Engineer: The target is a fimbrial-type adhesion domain-containing protein from Lelliottia.

Target sequence: MSIKFISTTAVQWLSPPCTISVPSAVVDFGTLPITDFTTSDSATDWKEVKINLTECADVSEYDVTINATPDSENNLYIANEGTAEHLAVQAKMEIPTVMPAYDGVTIPVRLALKETISQTAFDFRIRNNGSGAATAGSVKSVITLVYTFK

Starting minibinder sequence: SEERRREFEEMLEAFEKLFQKYGNDKKAKKLLAELFEIFVRMVQEDEPDEELEKEFEKVLEKFIELIEKEENQ

Computed backbone of the complex, before any changes:
């Protein structure tokens, strides 16, 4: 099972931008036994993705919006576009406070005065979506992160 | 403080329930996302921000009006 995502960044020209880089655009969970997902509380460990902003000029705040396809069986989670049933992707964000990351939510991130770098971290995991025992198959999701500068 | 941490956790639980219930309602979800963003801004402040609290209440009122109107149909 693997979550594969490609971070797509839209830069708004309302303020000077930062340079955005993602060290890895893929979160790979490898192959996991289906017995790890038999109950509604079943989930993998979290895997972190760090998005680095550098060369920021005259930026005191930016927004990060998470967009993905919601899971049809549980609105809290991101749909699995793979073949396994009753599995979904859960997201949270660290700024530095840990917050859930629901589809369509925008989270403000502040930069200290004169700071030219910033980092946003997202954590993802595969979990049972609460609709029954998971079936064997693949897990694949595409998650889009949109950075808007103010 | 322990009181602020408890209030934070309770608010997160409330948002979880609301997103689960209204996550398929495009208009309601948009207002929930606005409420969540304001909530995050309030958490980031070291001291209470009266303007943020007023904005939260305004959006919350819009959200309540929306779901009440939907329930009357």
């Amino acid at each position: 099972m693997s979550i594969k995502f490609i971070s797509t960044t839209a830069v708004q020209w309302l303020s000077p931008p930062c340079t955005i880089s993602v060290p890895s655009a893929v979160v790979d969970f490898g192959t996991l036994p289906i017995t790890d997902f038999t109950t509604s509380d079943s989930a993998t460990d979290w895997k972190e993705v760090k998005i680095n902003l550098t060369e920021c000029a005259d930026v005191s705040e930016y927004d990060v919006t998470i967009n993905a396809t919601p899971d049809s069986e549980n609105n809290l989670y991101i749909a699995n576009e793979g073949t396994a049933e009753h599995l979904a992707v859960q997201a949270k964000m660290e700024i530095p406070t840990v917050m859930p990351a629901y589809d369509g939510v925008t989270i403000p991130v502040r930069l200290a005065l004169k700071e030219t770098i910033s980092q946003t971290a997202f954590d993802f995991r595969i979990r049972n979506n609460g609709s029954g025992a998971a079936t064997a198959g693949s897990v694949k999701s595409v998650i889009t992160l949109v950075y808007t500068f103010k | 403080s322990e009181e602020r941490r408890r209030e934070f956790e309770e608010m997160l639980e409330a948002f979880e329930k609301l997103f689960q219930k209204y996550g398929n309602d495009k208009k309601a979800k948009k207002l929930l996302a606005e409420l969540f963003e304001i909530f995050v801004r309030m958490v980031q402040e070291d001291e209470p921000d009266e303007e943020l609290e007023k904005e939260f209440e305004k959006v919350l009122e819009k959200f309540i009006e929306l779901i009440e109107k939907e329930e009357n149909q």

Analyst: All the structures and binding outcomes here are computed predictions, not measurements.

Engineer: What does V40D do, in the binder's second helix?

Analyst: Computed binding goes down sharply. Val40 rests against the target's Met99, Ile107 and Pro108, and with aspartate there the candidate has no reliable placement. The likely reason is the cost of burying a charge among nonpolar side chains. The starting sequence remains the working design.

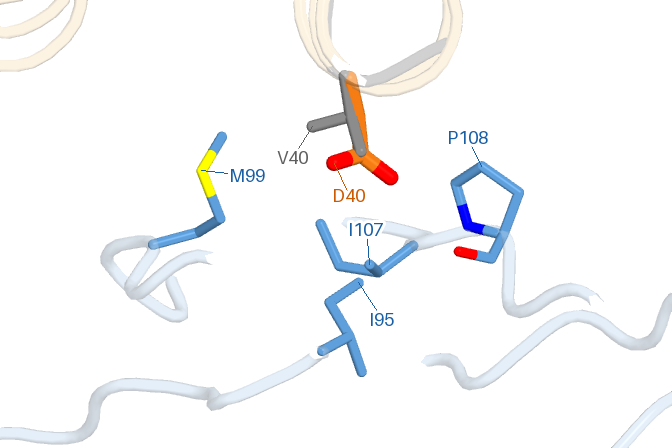
V40D overlaid on the earlier pose, with the old side chain gray, the new one orange, and target Ile95, Met99, Ile107 and Pro108 blue. Each close-up shows one of several predicted models, with close polar atoms joined by dashes; the description keeps to bonds found in a majority of the models.

Engineer: What about K21E+K29L, in the first and second helices?

Analyst: The predicted effect is strongly negative. Binder Lys21 only grazes target Asn75, whereas Lys29 forms a salt bridge with target Asp103. Leucine cannot make that bridge, which may explain why no convincing complex emerges, though neither substitution is isolated.

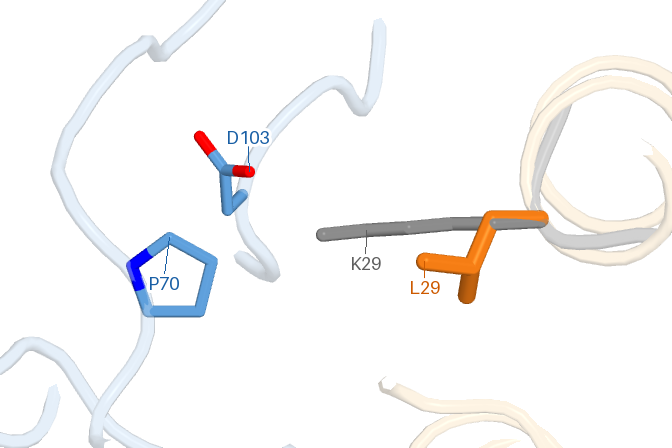
K29L overlaid on the earlier pose, near target Pro70 and Asp103.

Engineer: And F8Y+E16I, both in the first helix?

Analyst: Computed binding drops a long way. In the working design, Phe8 lies against target Thr97 and Met99, and Glu16 against target Leu76. The candidate's position is too uncertain to show whether the added hydroxyl, the branched isoleucine or both are responsible.

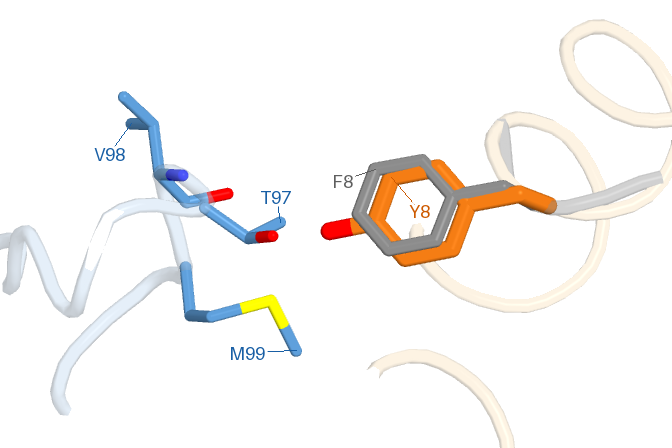
F8Y overlaid on the earlier pose, beside target Thr97, Val98 and Met99.

Engineer: How does E37R fare, in the second helix?

Analyst: The predicted effect is about neutral, so it is not kept. Glu37 touches target Thr106 and sits near the like-charged Asp63. Arginine forms salt bridges with target Glu61 and Asp63 and reaches Pro108, but it also approaches the target's positive Lys150, which may offset the gain.

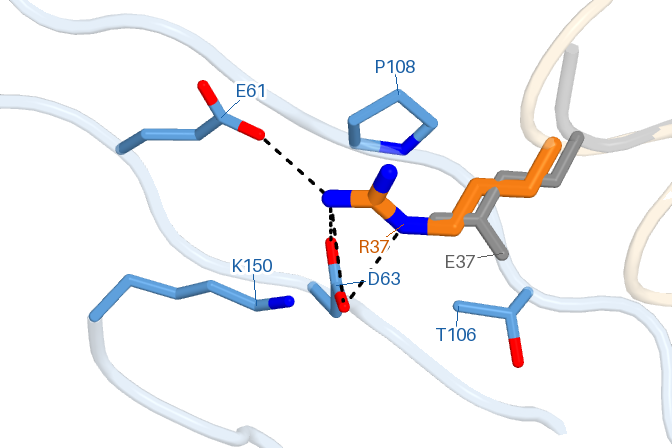
E37R with target Glu61, Asp63, Thr106, Pro108 and Lys150.

Engineer: What happens when neighbours change together, in F36I+E37K?

Analyst: Computed binding hardly moves. Phe36 spans target Met99, Val105 and Ile107, while the smaller isoleucine reaches only Val105. Lys37 pairs with target Asp63 but lies near Lys150. Contacts along the binder's first helix also shift, and neither substitution is carried forward.

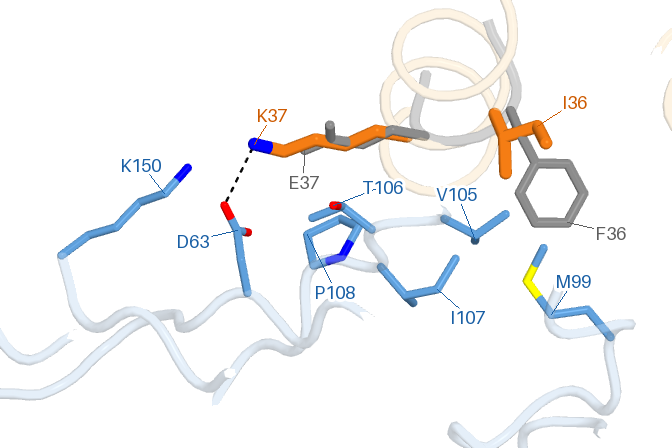
F36I+E37K with target Asp63, Met99, Val105, Ile107 and Lys150.

Engineer: What about K29D+F39L, both in the second helix?

Analyst: The predicted effect is negative and large, with no dependable bound arrangement. Aspartate puts a negative charge where Lys29 pairs with target Asp103, so repulsion is plausible. However, Phe39 leans on target Met99, and shrinking it could contribute too.

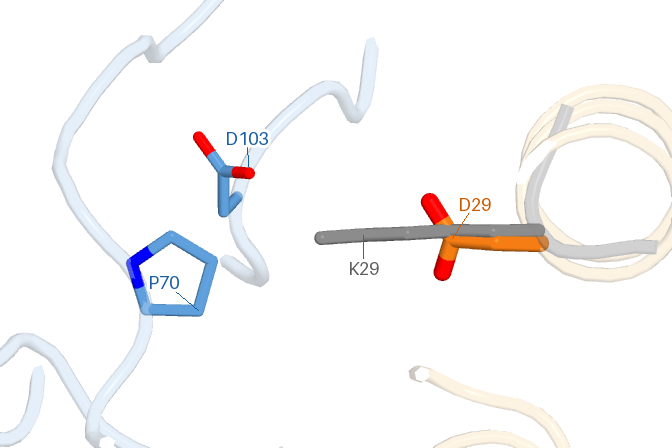
K29D overlaid on the earlier pose, near target Pro70 and Asp103.

Engineer: And E37K by itself?

Analyst: Computed binding stays level, and the working design stands. Lysine gains a salt bridge to target Asp63 and contact with Pro108, but apparently trades repulsion from Asp63 for repulsion from Lys150. Since the result is similar with or without F36I, that substitution seems to cost little here.

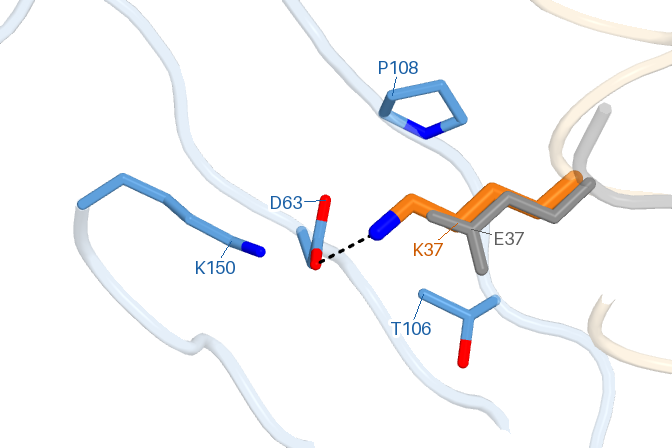
E37K with target Asp63, Thr106, Pro108 and Lys150.

Engineer: What does K29G do?

Analyst: It sends computed binding down steeply, and the binder cannot be placed with confidence. This time position 29 is isolated. Glycine removes the side chain that reaches target Asp103, and its flexibility may also loosen the helix.

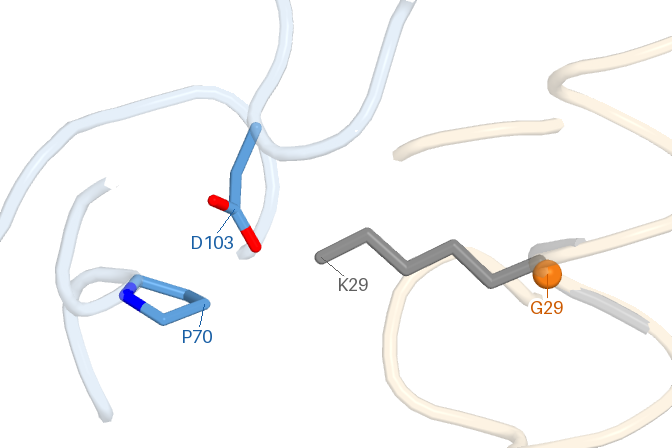
K29G overlaid on the earlier pose, near target Pro70 and Asp103.

Engineer: How about E37Y?

Analyst: Computed binding goes up, and this candidate becomes the working design. Tyrosine hydrogen-bonds to both Asp63 and Lys150 of the target and lies against Thr106, Ile107 and Pro108. Glutamate, arginine and lysine each meet a like charge in this mixed patch. A neutral hydroxyl can both donate and accept hydrogen bonds, which probably lets it suit both neighbours.

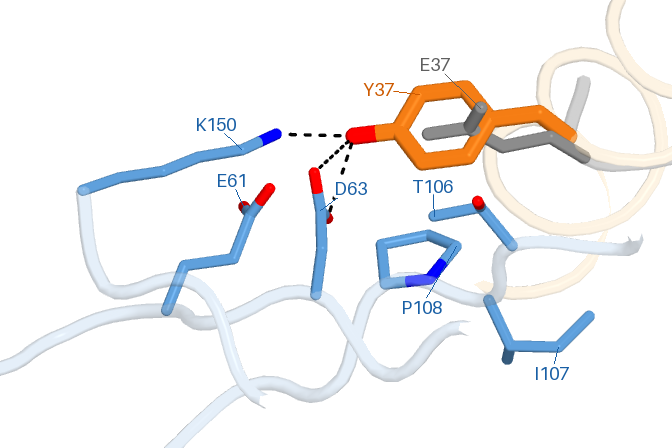
E37Y with target Asp63, Thr106, Ile107, Pro108 and Lys150.

Engineer: From there, what does Y22N+Q44D do, in the first and second helices?

Analyst: The predicted effect is heavily negative. Tyr22 brushes target Asn75, while asparagine makes no lasting contact. Gln44 hydrogen-bonds to the backbone of target Pro108, and aspartate gives that up, contacting Arg110 instead. Binder Phe19 also moves from target Tyr102 and Val105 to Asn75 and Leu76. Either substitution could be behind the decline.

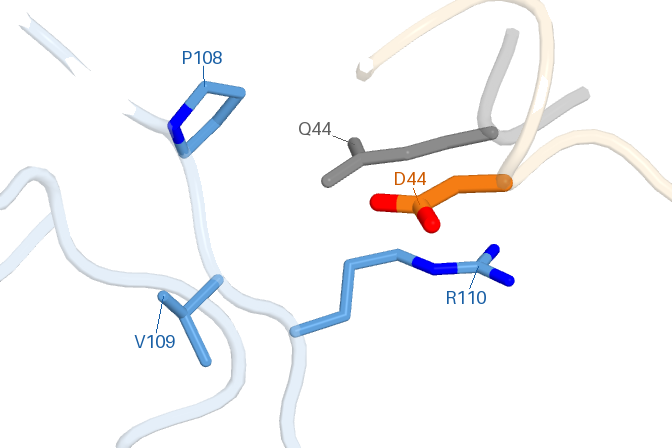
Q44D with target Pro108, Val109 and Arg110.

Engineer: What about E16V, in the first helix?

Analyst: Computed binding goes down. Glu16 rests on target Leu76, whereas the shorter valine only skims Leu76, Pro100 and Tyr102, and new contacts elsewhere do not compensate. Reach may matter more here than hydrophobicity, and branching near the backbone also tends to suit helices less well.

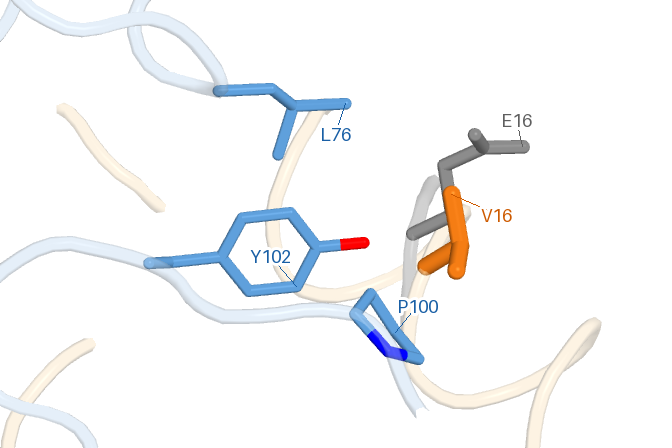
E16V with target Leu76, Pro100 and Tyr102.

Engineer: And F19M, a turn further along?

Analyst: There is no clear predicted change, so Phe19 stays. Its ring touches target Tyr102 and Val105. Methionine keeps Tyr102, loses Val105 and gains a backbone hydrogen bond with target Asn75, suggesting that a flexible nonpolar chain can stand in for the ring.

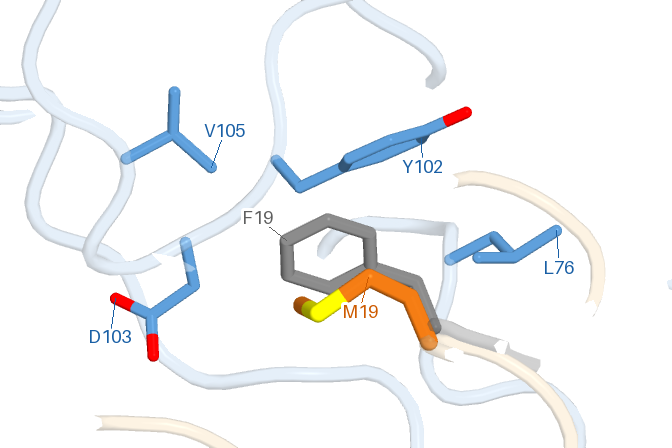
F19M with target Leu76, Tyr102, Asp103 and Val105.

Engineer: What does R41K do, in the second helix?

Analyst: Computed binding holds steady, and Arg41 is retained. Either side chain forms a salt bridge with target Glu61, touches Pro108 and sits near Lys150, so a long, positive side chain seems sufficient.

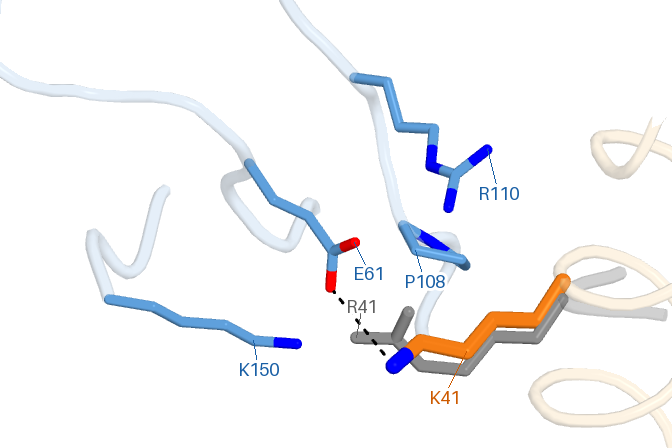
R41K with target Glu61, Pro108, Arg110 and Lys150.

Engineer: How does F8Y+F36Y fare, across the first two helices?

Analyst: The predicted effect is positive, and both substitutions join E37Y in the working design. Where Phe8 touches target Thr97, Tyr8 hydrogen-bonds to the backbone of Val98. Tyr36 keeps target Met99 and Val105, exchanges Ile107 for Tyr102, and hydrogen-bonds to the backbone of Pro100.

The hydroxyls plausibly help by satisfying backbone groups in this target loop, even though binder Asn24 loses its hydrogen bond to target Asn75. Neither can take the credit alone. Tyr8 is at least acceptable here, which casts suspicion on E16I in the earlier pair without settling the matter.

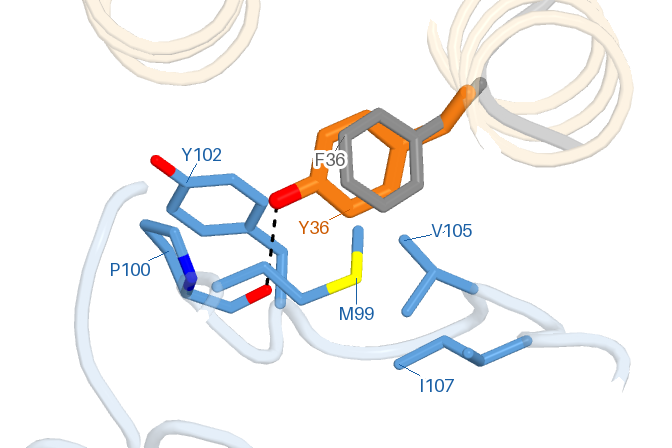
F36Y with target Met99, Pro100, Tyr102, Val105 and Ile107.

Engineer: What does R41K do on this new background?

Analyst: Its predicted effect is again neutral. Lysine reproduces arginine's bridge to target Glu61 and its contact with Pro108, leaving no reason to switch.

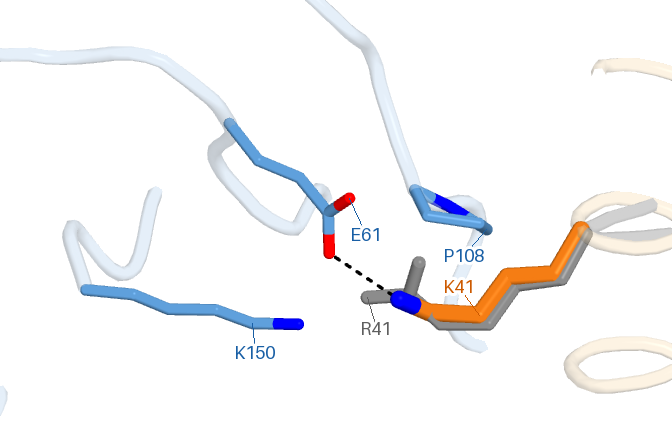
R41K with target Glu61, Pro108 and Lys150.

Engineer: And F19Y+K29R?

Analyst: Computed binding is much the same, so neither is adopted. Tyr19 keeps target Tyr102 and swaps Val105 for a backbone hydrogen bond with Asn75. Arg29 preserves the salt bridge to target Asp103, adds hydrogen bonds to Asn75 and the Asp103 backbone, and touches Pro70. Extra polar contacts may bring little because they replace bonds to water.

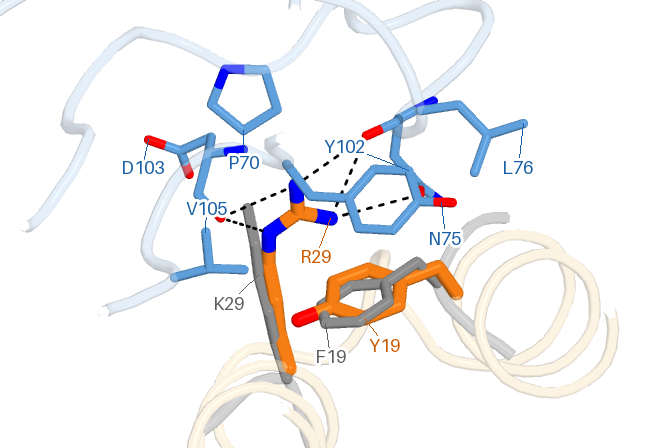
F19Y+K29R with target Pro70, Asn75, Tyr102, Asp103 and Val105.

Engineer: What about R41K+K69E, which involves the third helix?

Analyst: The pair leaves computed binding essentially unchanged and is not kept. Lys41 maintains the bridge to target Glu61. Binder position 69 has no stable contact with the target before or after, which fits its tolerance of a charge reversal.

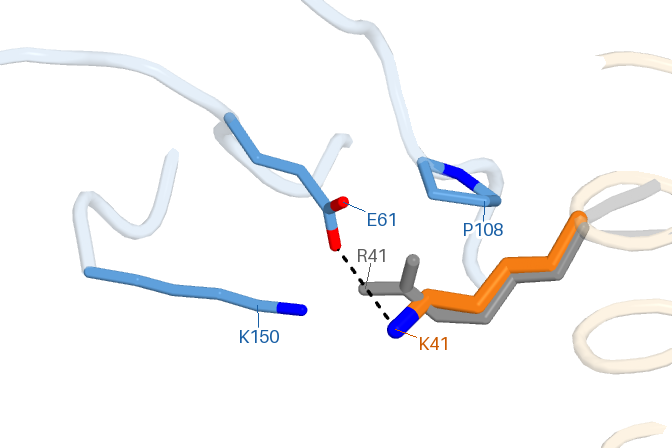
R41K beside target Glu61, Pro108 and Lys150.

Engineer: How does K29H fare?

Analyst: The predicted effect is roughly neutral, and Lys29 stays. Histidine loses the salt bridge but hydrogen-bonds to the backbone of target Asp103 and touches Gly104. On this background, then, the bridge is dispensable. What lysine, arginine and histidine share is a side chain able to donate a hydrogen bond, which glycine, leucine and aspartate lack.

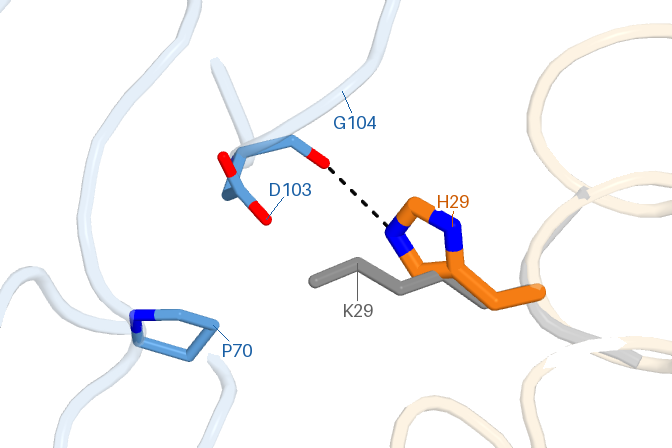
K29H with target Pro70, Asp103 and Gly104.

Engineer: And G23N, in the loop after the first helix?

Analyst: Computed binding falls. Gly23 scarcely meets target Asn75, while asparagine presses against Pro70 and Asn75. Meanwhile, binder Lys29 and Gln44 lose their packing against target Asp103 and Arg110, respectively. Glycine may allow a turn or a close approach that a larger residue disturbs.

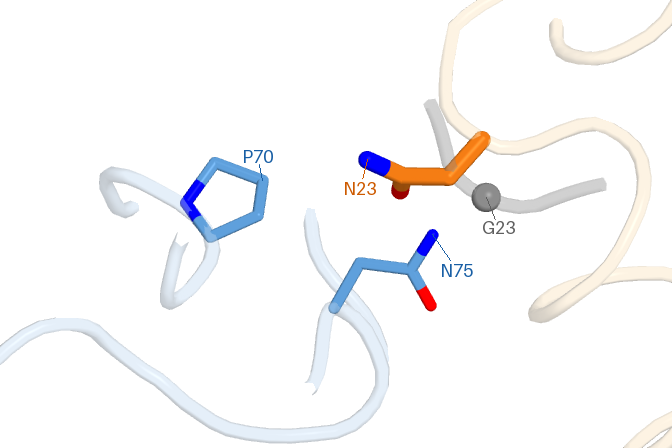
G23N with target Pro70 and Asn75.

Engineer: Which design comes out best overall?

Analyst: The one carrying F8Y+F36Y+E37Y. Its computed binding is far above that of the start, and its interface is predicted with confidence.

Final sequence: SEERRREYEEMLEAFEKLFQKYGNDKKAKKLLAELYYIFVRMVQEDEPDEELEKEFEKVLEKFIELIEKEENQ

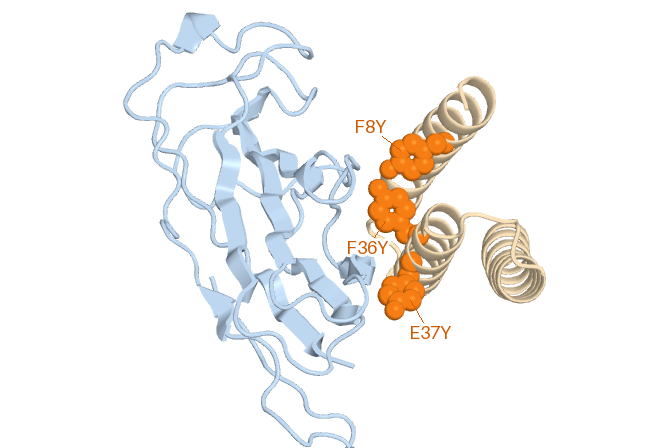
The whole final complex, with the target pale blue, the binder pale orange and the side chains that differ from the start as orange spheres.

Engineer: So what does this target want from a binder?

Analyst: The predictions favor a nonpolar centre bordered by side chains that both pack and hydrogen-bond. Binder Leu12, Phe19, Tyr36 and Val40 cover target Met99, Pro100, Tyr102, Val105 and Pro108, with methionine or tyrosine also tolerated at 19. Tyrosines at 8 and 36, favored as a pair, reach the backbone of the target's loop. At 37, tyrosine suits the target's Asp63 and Lys150 better than any charged residue tried.

Around that centre, they favor a hydrogen-bond donor at binder position 29 facing target Asp103, and accept arginine or lysine at 41 facing target Glu61. They also favor keeping the binder's Glu16 and Gly23 and, less certainly, Tyr22 and Gln44. They argue against burying an acid at 40, stripping the side chain from 29, putting a short branched residue at 16, or crowding the loop at 23.